# Editing an antibody Fv against integration host factor subunit alpha

Our target is integration host factor subunit alpha from Caulobacter sp.: MKGATLTRADLCEAVHEEVGLTRQDCAGLVERTLDLVAEALEKGETVKLSGFGVFQVRDKRARMGRNPKTGEPAEIEPRRVIGFRASQVMKARIDRALGG

Our starting Fv, numbered sequentially along each chain, is: VH: EVQLVESGGGLVQPGGSLRLSCAASGFTYDFAFINWVRQAPGKGLEWVGEILISPGSSTTHYAESVKGRFTISRDDSKNSLYLQMNSLKTEDTAVYYCARTPVPFSRRRTPEDLKDPWGQGTTVTVSS VL: DIVMTQTPLSLSVTPGQPASISCKSSQSLLSLFGNTLLNWVLQKPGQSPQRLIYEVSNRDSGVPDRFSGSGSGTDFTLKISRVEAEDVGVYYCMQSLDGLTFGQGTKLEIK

Every structure and binding outcome here comes from computation, and nothing has been measured.

## Trial 1: VH P102S, VH P104H, VL L97H

We begin with two prolines in CDR-H3: VH P102 grazes target Q24, and VH P104 rests against it. In CDR-L3, the backbone of VL L97 hydrogen-bonds to target T22.

Predicted binding is stronger, and this becomes the template for further edits. VH S102 makes a backbone hydrogen bond to Q24, VH H104 only brushes it, and VL H97 adds packing against T22. Replacing proline frees a backbone NH, which may suit this polar patch, though we cannot separate the edits.

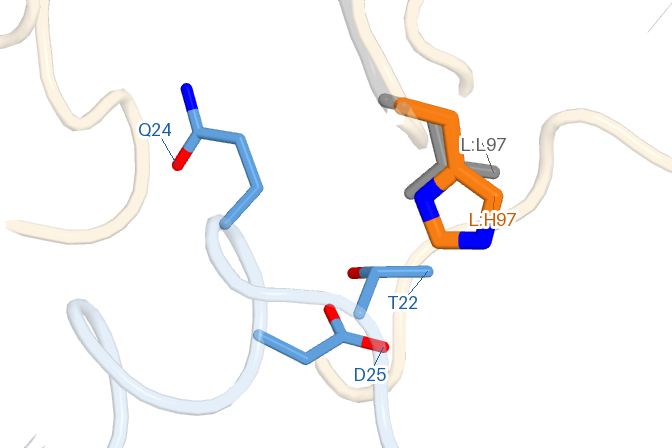
VL L97H near target T22, Q24 and D25, with the old side chain gray, the new one orange and target residues blue. Only one of the repeated predictions is pictured each time, with dashes for its possible hydrogen bonds; the text goes by what most predictions agree on, which may be fewer bonds.

## Trial 2: VH D30G, F31I, T59F

In CDR-H1, VH D30 has no steady contact, while VH F31 lies against target R8, A27 and E31. In CDR-H2, VH T59 touches target A9.

Predicted binding is essentially unchanged, so the template stays. VH I31 keeps the same partners, and VH F59 spreads across target K2, A9, D10 and E13. But VH H61 loses hydrogen bonds to target E13 and R23, perhaps cancelling the gain.

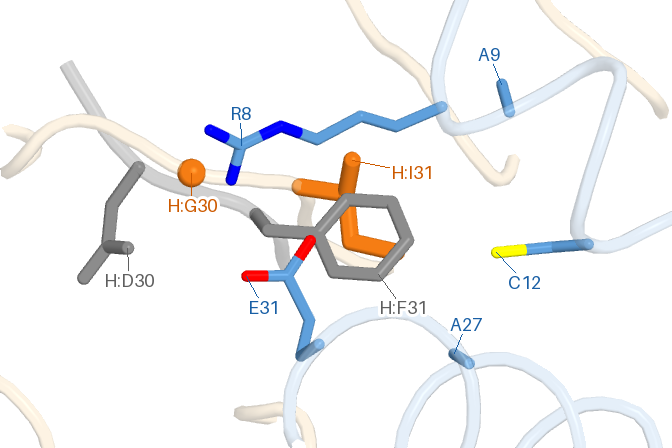
VH F31I and D30G near target R8, A27 and E31.

## Trial 3: VH F31W, VH G56D, VL H97L

We return to VH F31, against target R8, A27 and E31. VH G56 has no lasting partner, and VL H97 holds target T22.

The set is computed to be neutral and is left behind. VH W31 additionally reaches target A9, C12 and V30 and hydrogen-bonds to the A27 backbone. VH D56 skims target T7, and VL L97 keeps T22. VH L52 and S54 lose their packing on A9, so the larger ring may simply redistribute contact.

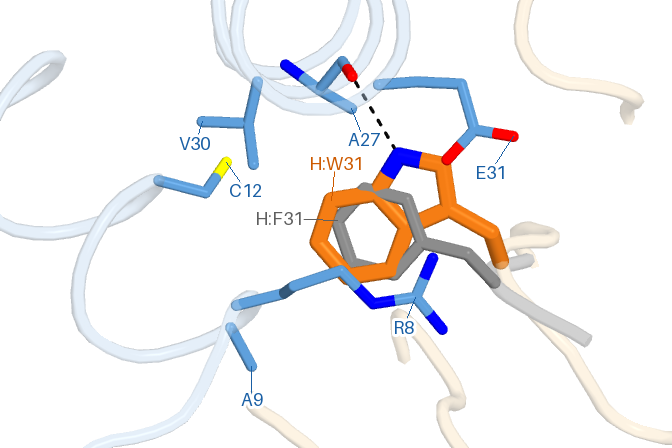
VH F31W among target R8, A9, C12, A27, V30 and E31.

## Trial 4: VL F33R, H97F, D98N

In CDR-L1, VL F33 covers G28 and L29 on a target helix. VL H97 and D98 both touch target T22.

Predicted binding is weaker, and we keep the template. VL F97 and N98 preserve the T22 contacts, but VL R33 sits against target R32 instead of G28 and L29. Trading nonpolar packing for charge repulsion is the likely cost.

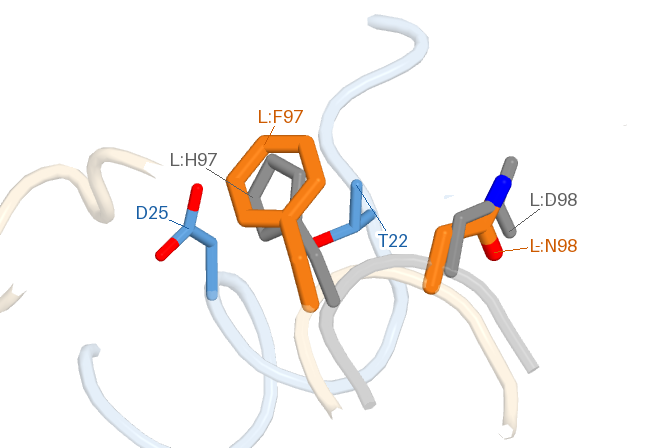
VL H97F and D98N beside target T22 and D25.

## Trial 5: VH T59N, VL F33V, VL H97N

Here VH T59 starts on target A9, VL F33 on target G28 and L29, and VL H97 on target T22.

These edits are expected to hurt slightly and are dropped. VH N59 and VL N97 find hydrogen bonds to the target backbone, at A9 and Q24 respectively. VL V33 has no stable contact, so valine may be too short to reach the helix.

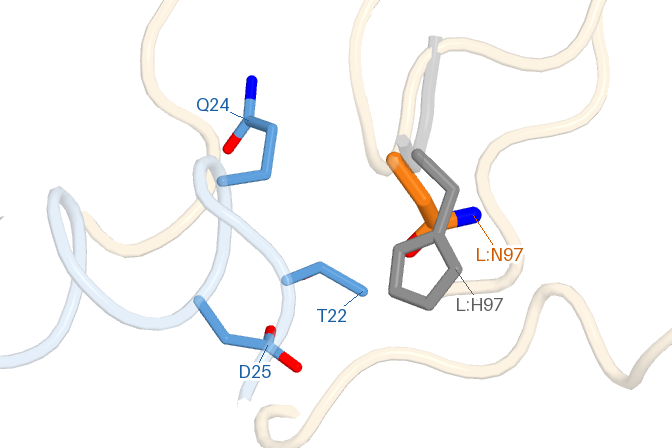
VL H97N beside target T22, Q24 and D25.

## Trial 6: VH F31L, VH V103F, VL H97L

VH F31 and V103 share target A27, with F31 also meeting target R8 and E31. VL H97 sits on target T22.

Predicted binding is reduced, and the template stands. VH L31 exchanges A27 for target A9, VH F103 gains no partner, and VL L97 keeps only its backbone bond. Hydrogen bonding to target Q24 passes from VH S102 to H104. The added bulk may disturb CDR-H3, but no single cause is clear.

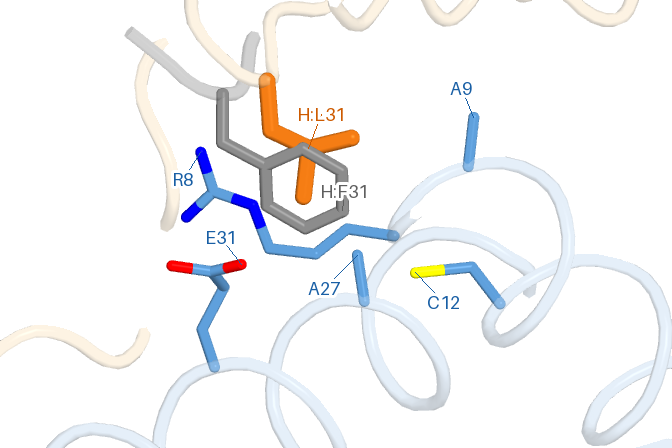
VH F31L near target R8, A9, A27 and E31.

## Trial 7: VH F31I, L52M, T59F

VH L52, in CDR-H2, touches target A9 and C12. VH T59 also meets A9, and VH F31 meets target R8, A27 and E31.

Predicted binding is improved, and all three edits enter the template. VH I31 adds target C12, VH M52 extends to target E13 and R23, and VH F59 covers target K2, A9, D10 and E13. F31I and T59F were neutral alongside D30G, so methionine's flexible reach plausibly matters, perhaps in concert with them.

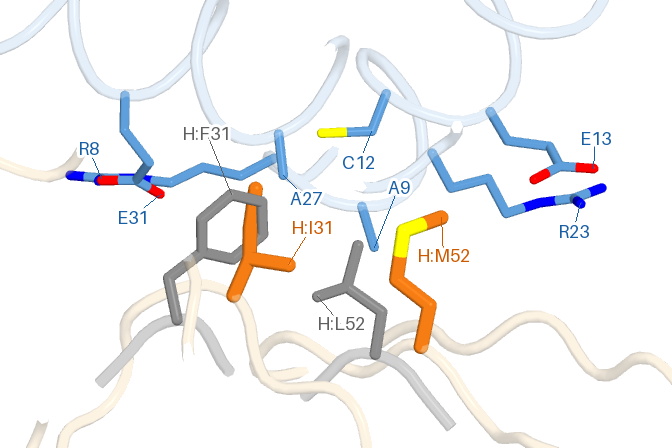
VH F31I and L52M among target R8, C12, E13, R23 and A27.

## Trial 8: VH F59T, VH S102G, VL H97L

VH F59 now spans target K2, A9, D10 and E13. VH S102 bonds to target Q24, and VL H97 to target T22.

The combination is computed to be unfavorable and is discarded. VH T59 retains only E13. VH G102 and VL L97 keep their backbone bonds, though L97 loses its packing. Reduced coverage of the target helix is a likely contributor.

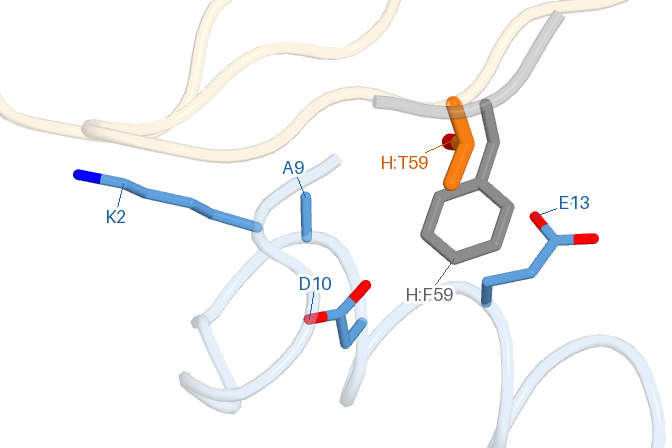
VH F59T near target K2, A9, D10 and E13.

## Trial 9: VH I31L, VH F59T, VL H97L

The same two reversions now accompany an edit at VH I31, which nestles among target R8, C12, A27 and E31.

Predicted binding is weaker, so nothing carries forward. VH L31 gains target A9 but loses R8 and C12, and VH T59 hardly reaches the target. VL L97 keeps both interactions with target T22, which suggests the loss lies in VH.

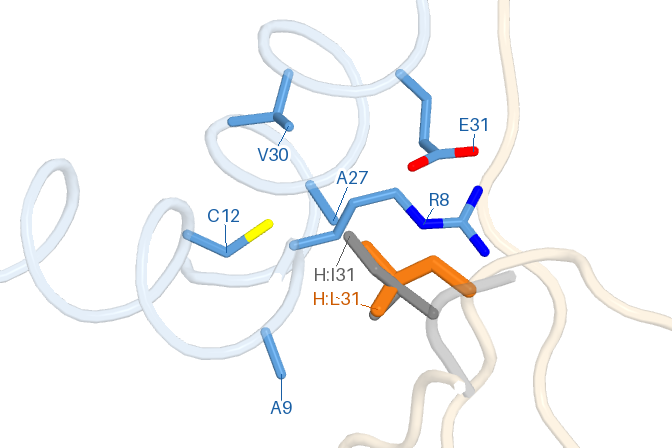
VH I31L among target R8, A9, C12, A27 and E31.

## Trial 10: VH F59T, VH H104P, VL H97L

This time that pair comes with an edit at VH H104, which only lightly touches target Q24.

Predicted binding is greatly reduced, and the template holds. VH P104 does pack against Q24, while VH T59 and VL L97 lose packing. The larger drop than in the previous two trials points toward VH position 104. Proline may constrain the loop, but the contacts alone do not explain the size.

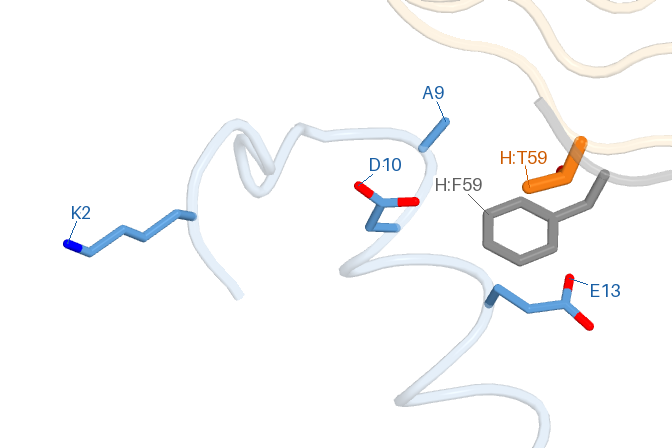
VH F59T beside target K2, A9, D10 and E13.

## Trial 11: VH F33E, S54V, R107N

VH F33 lies over target R23, Q24 and A27. VH S54 hydrogen-bonds to target T7 and the A9 backbone. VH R107 contacts target D35 and forms a salt bridge with target E39.

The edits are expected to hurt, and we set them aside. The pose shifts: VH E33 bonds to Q24, VH V54 leans on target R8, and VH N107 hydrogen-bonds to E39. Losing the ring, the hydroxyl or the charge could each contribute.

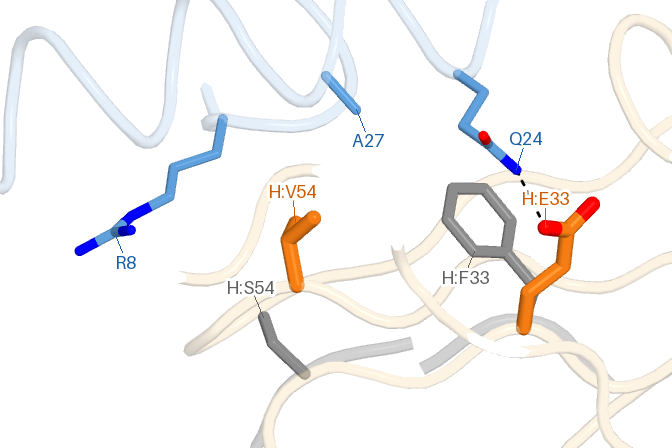
VH F33E and S54V near target R8, Q24 and A27, with the old binder laid onto the new pose.

## Trial 12: VH D30G, A32Q, T101V

In this template, VH D30 forms a salt bridge with target R8 but also presses against the negative target E31. VH A32 has no steady partner, and VH T101 grazes target Q24.

Predicted binding is slightly stronger, and this becomes the template. None of the new residues makes firm contact, but VH Y29 settles against R8 and VH H104 gains a backbone bond to Q24. Relief of repulsion or small loop adjustments may be responsible.

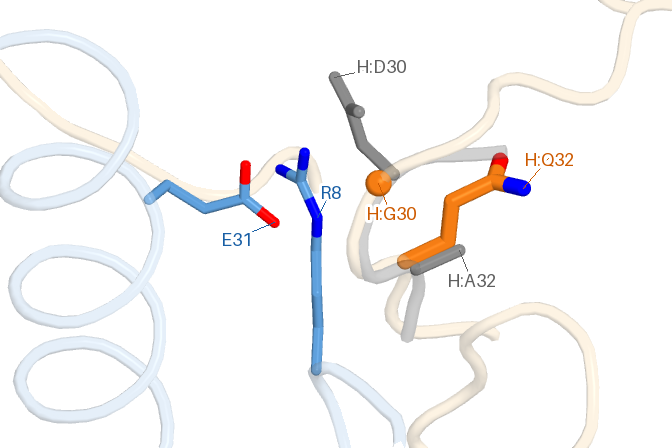
VH D30G and A32Q near target R8 and E31.

## Trial 13: VH I31L, M52L, P55S

VH I31 touches target R8, A27, V30 and E31, with a backbone bond to E31. VH M52 spans target A9, C12, E13 and R23, and VH P55 brushes target T7.

Predicted binding is probably weaker, so the template stays. VH L31 gains A9 but loses V30 and the E31 bond, VH L52 keeps only C12, and VH S55 remains peripheral. Leucine may fit both sites less well.

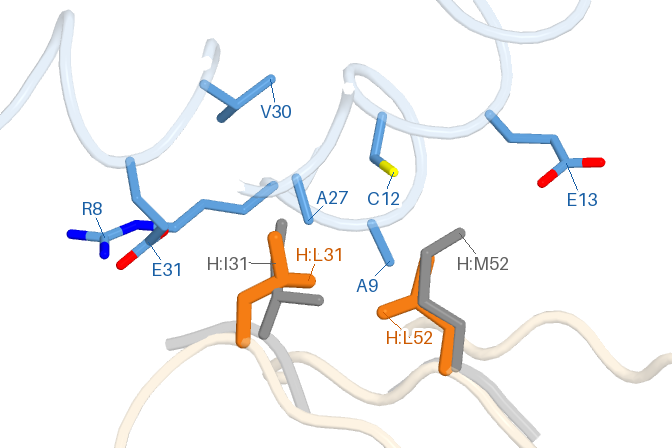
VH I31L and M52L among target A9, C12, E13, V30 and E31.

## Trial 14: VH M52L, S54G, H104Y

VH M52 starts from those same contacts. VH S54 bonds to target T7 and A9, and the backbone of VH H104 to target Q24.

This set is computed to be strongly unfavorable and is not kept. VH L52 retains only A9, while VH G54 and Y104 lose the hydrogen bonds and scarcely touch the target. Weakening CDR-H2 and CDR-H3 together probably explains the large drop.

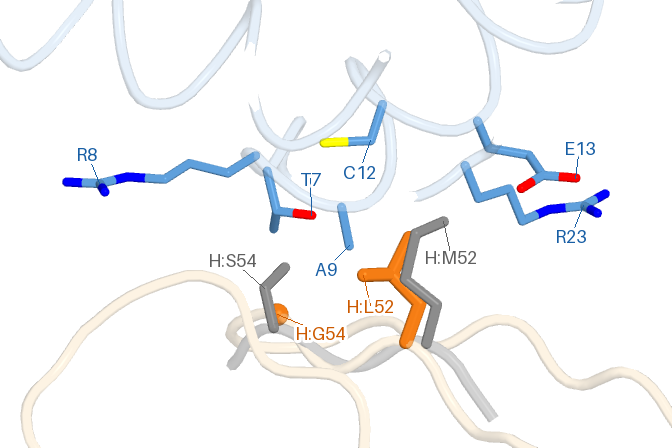
VH M52L and S54G near target T7, A9, C12, E13 and R23.

## The resulting design and what this target wants

The best design comes from trial 12: VH: EVQLVESGGGLVQPGGSLRLSCAASGFTYGIQFINWVRQAPGKGLEWVGEIMISPGSSFTHYAESVKGRFTISRDDSKNSLYLQMNSLKTEDTAVYYCARVSVHFSRRRTPEDLKDPWGQGTTVTVSS VL: DIVMTQTPLSLSVTPGQPASISCKSSQSLLSLFGNTLLNWVLQKPGQSPQRLIYEVSNRDSGVPDRFSGSGSGTDFTLKISRVEAEDVGVYYCMQSHDGLTFGQGTKLEIK

It carries VH D30G, F31I, A32Q, L52M, T59F, T101V, P102S and P104H, plus VL L97H. Its predicted binding is far stronger than the starting design's, with moderate confidence in the modelled interface.

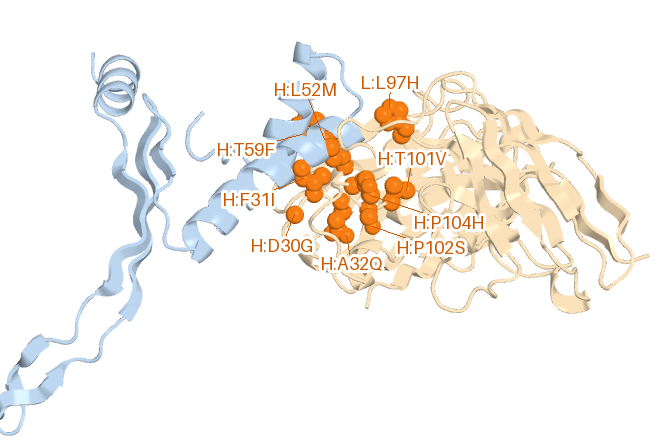
The final complex, with the target pale blue, the binder pale orange and side chains that differ from the start as orange spheres.

Since the edits came in groups, preferences at single positions remain inferences. Over the target's helices, the predictions favor nonpolar side chains of suitable shape: VH I31 between target R8 and E31, VH M52 reaching from target A9 to R23, and VH F59 over target A9, D10 and E13. They also favor keeping the rings of VH F33, on target Q24 and A27, and VL F33, on target G28 and L29.

Around that packing, they favor small polar residues, VH S54 and S57, by target T7 and D10. They favor backbone hydrogen bonds too, from VH S102 and H104 to target Q24 and from VL H97 to target T22.

Finally, the predictions argue against combinations that put leucine at VH 31 or 52, proline or tyrosine at VH 104, or arginine or valine at VL 33, and against those that remove the VH S54 hydroxyl or the VH F59 ring.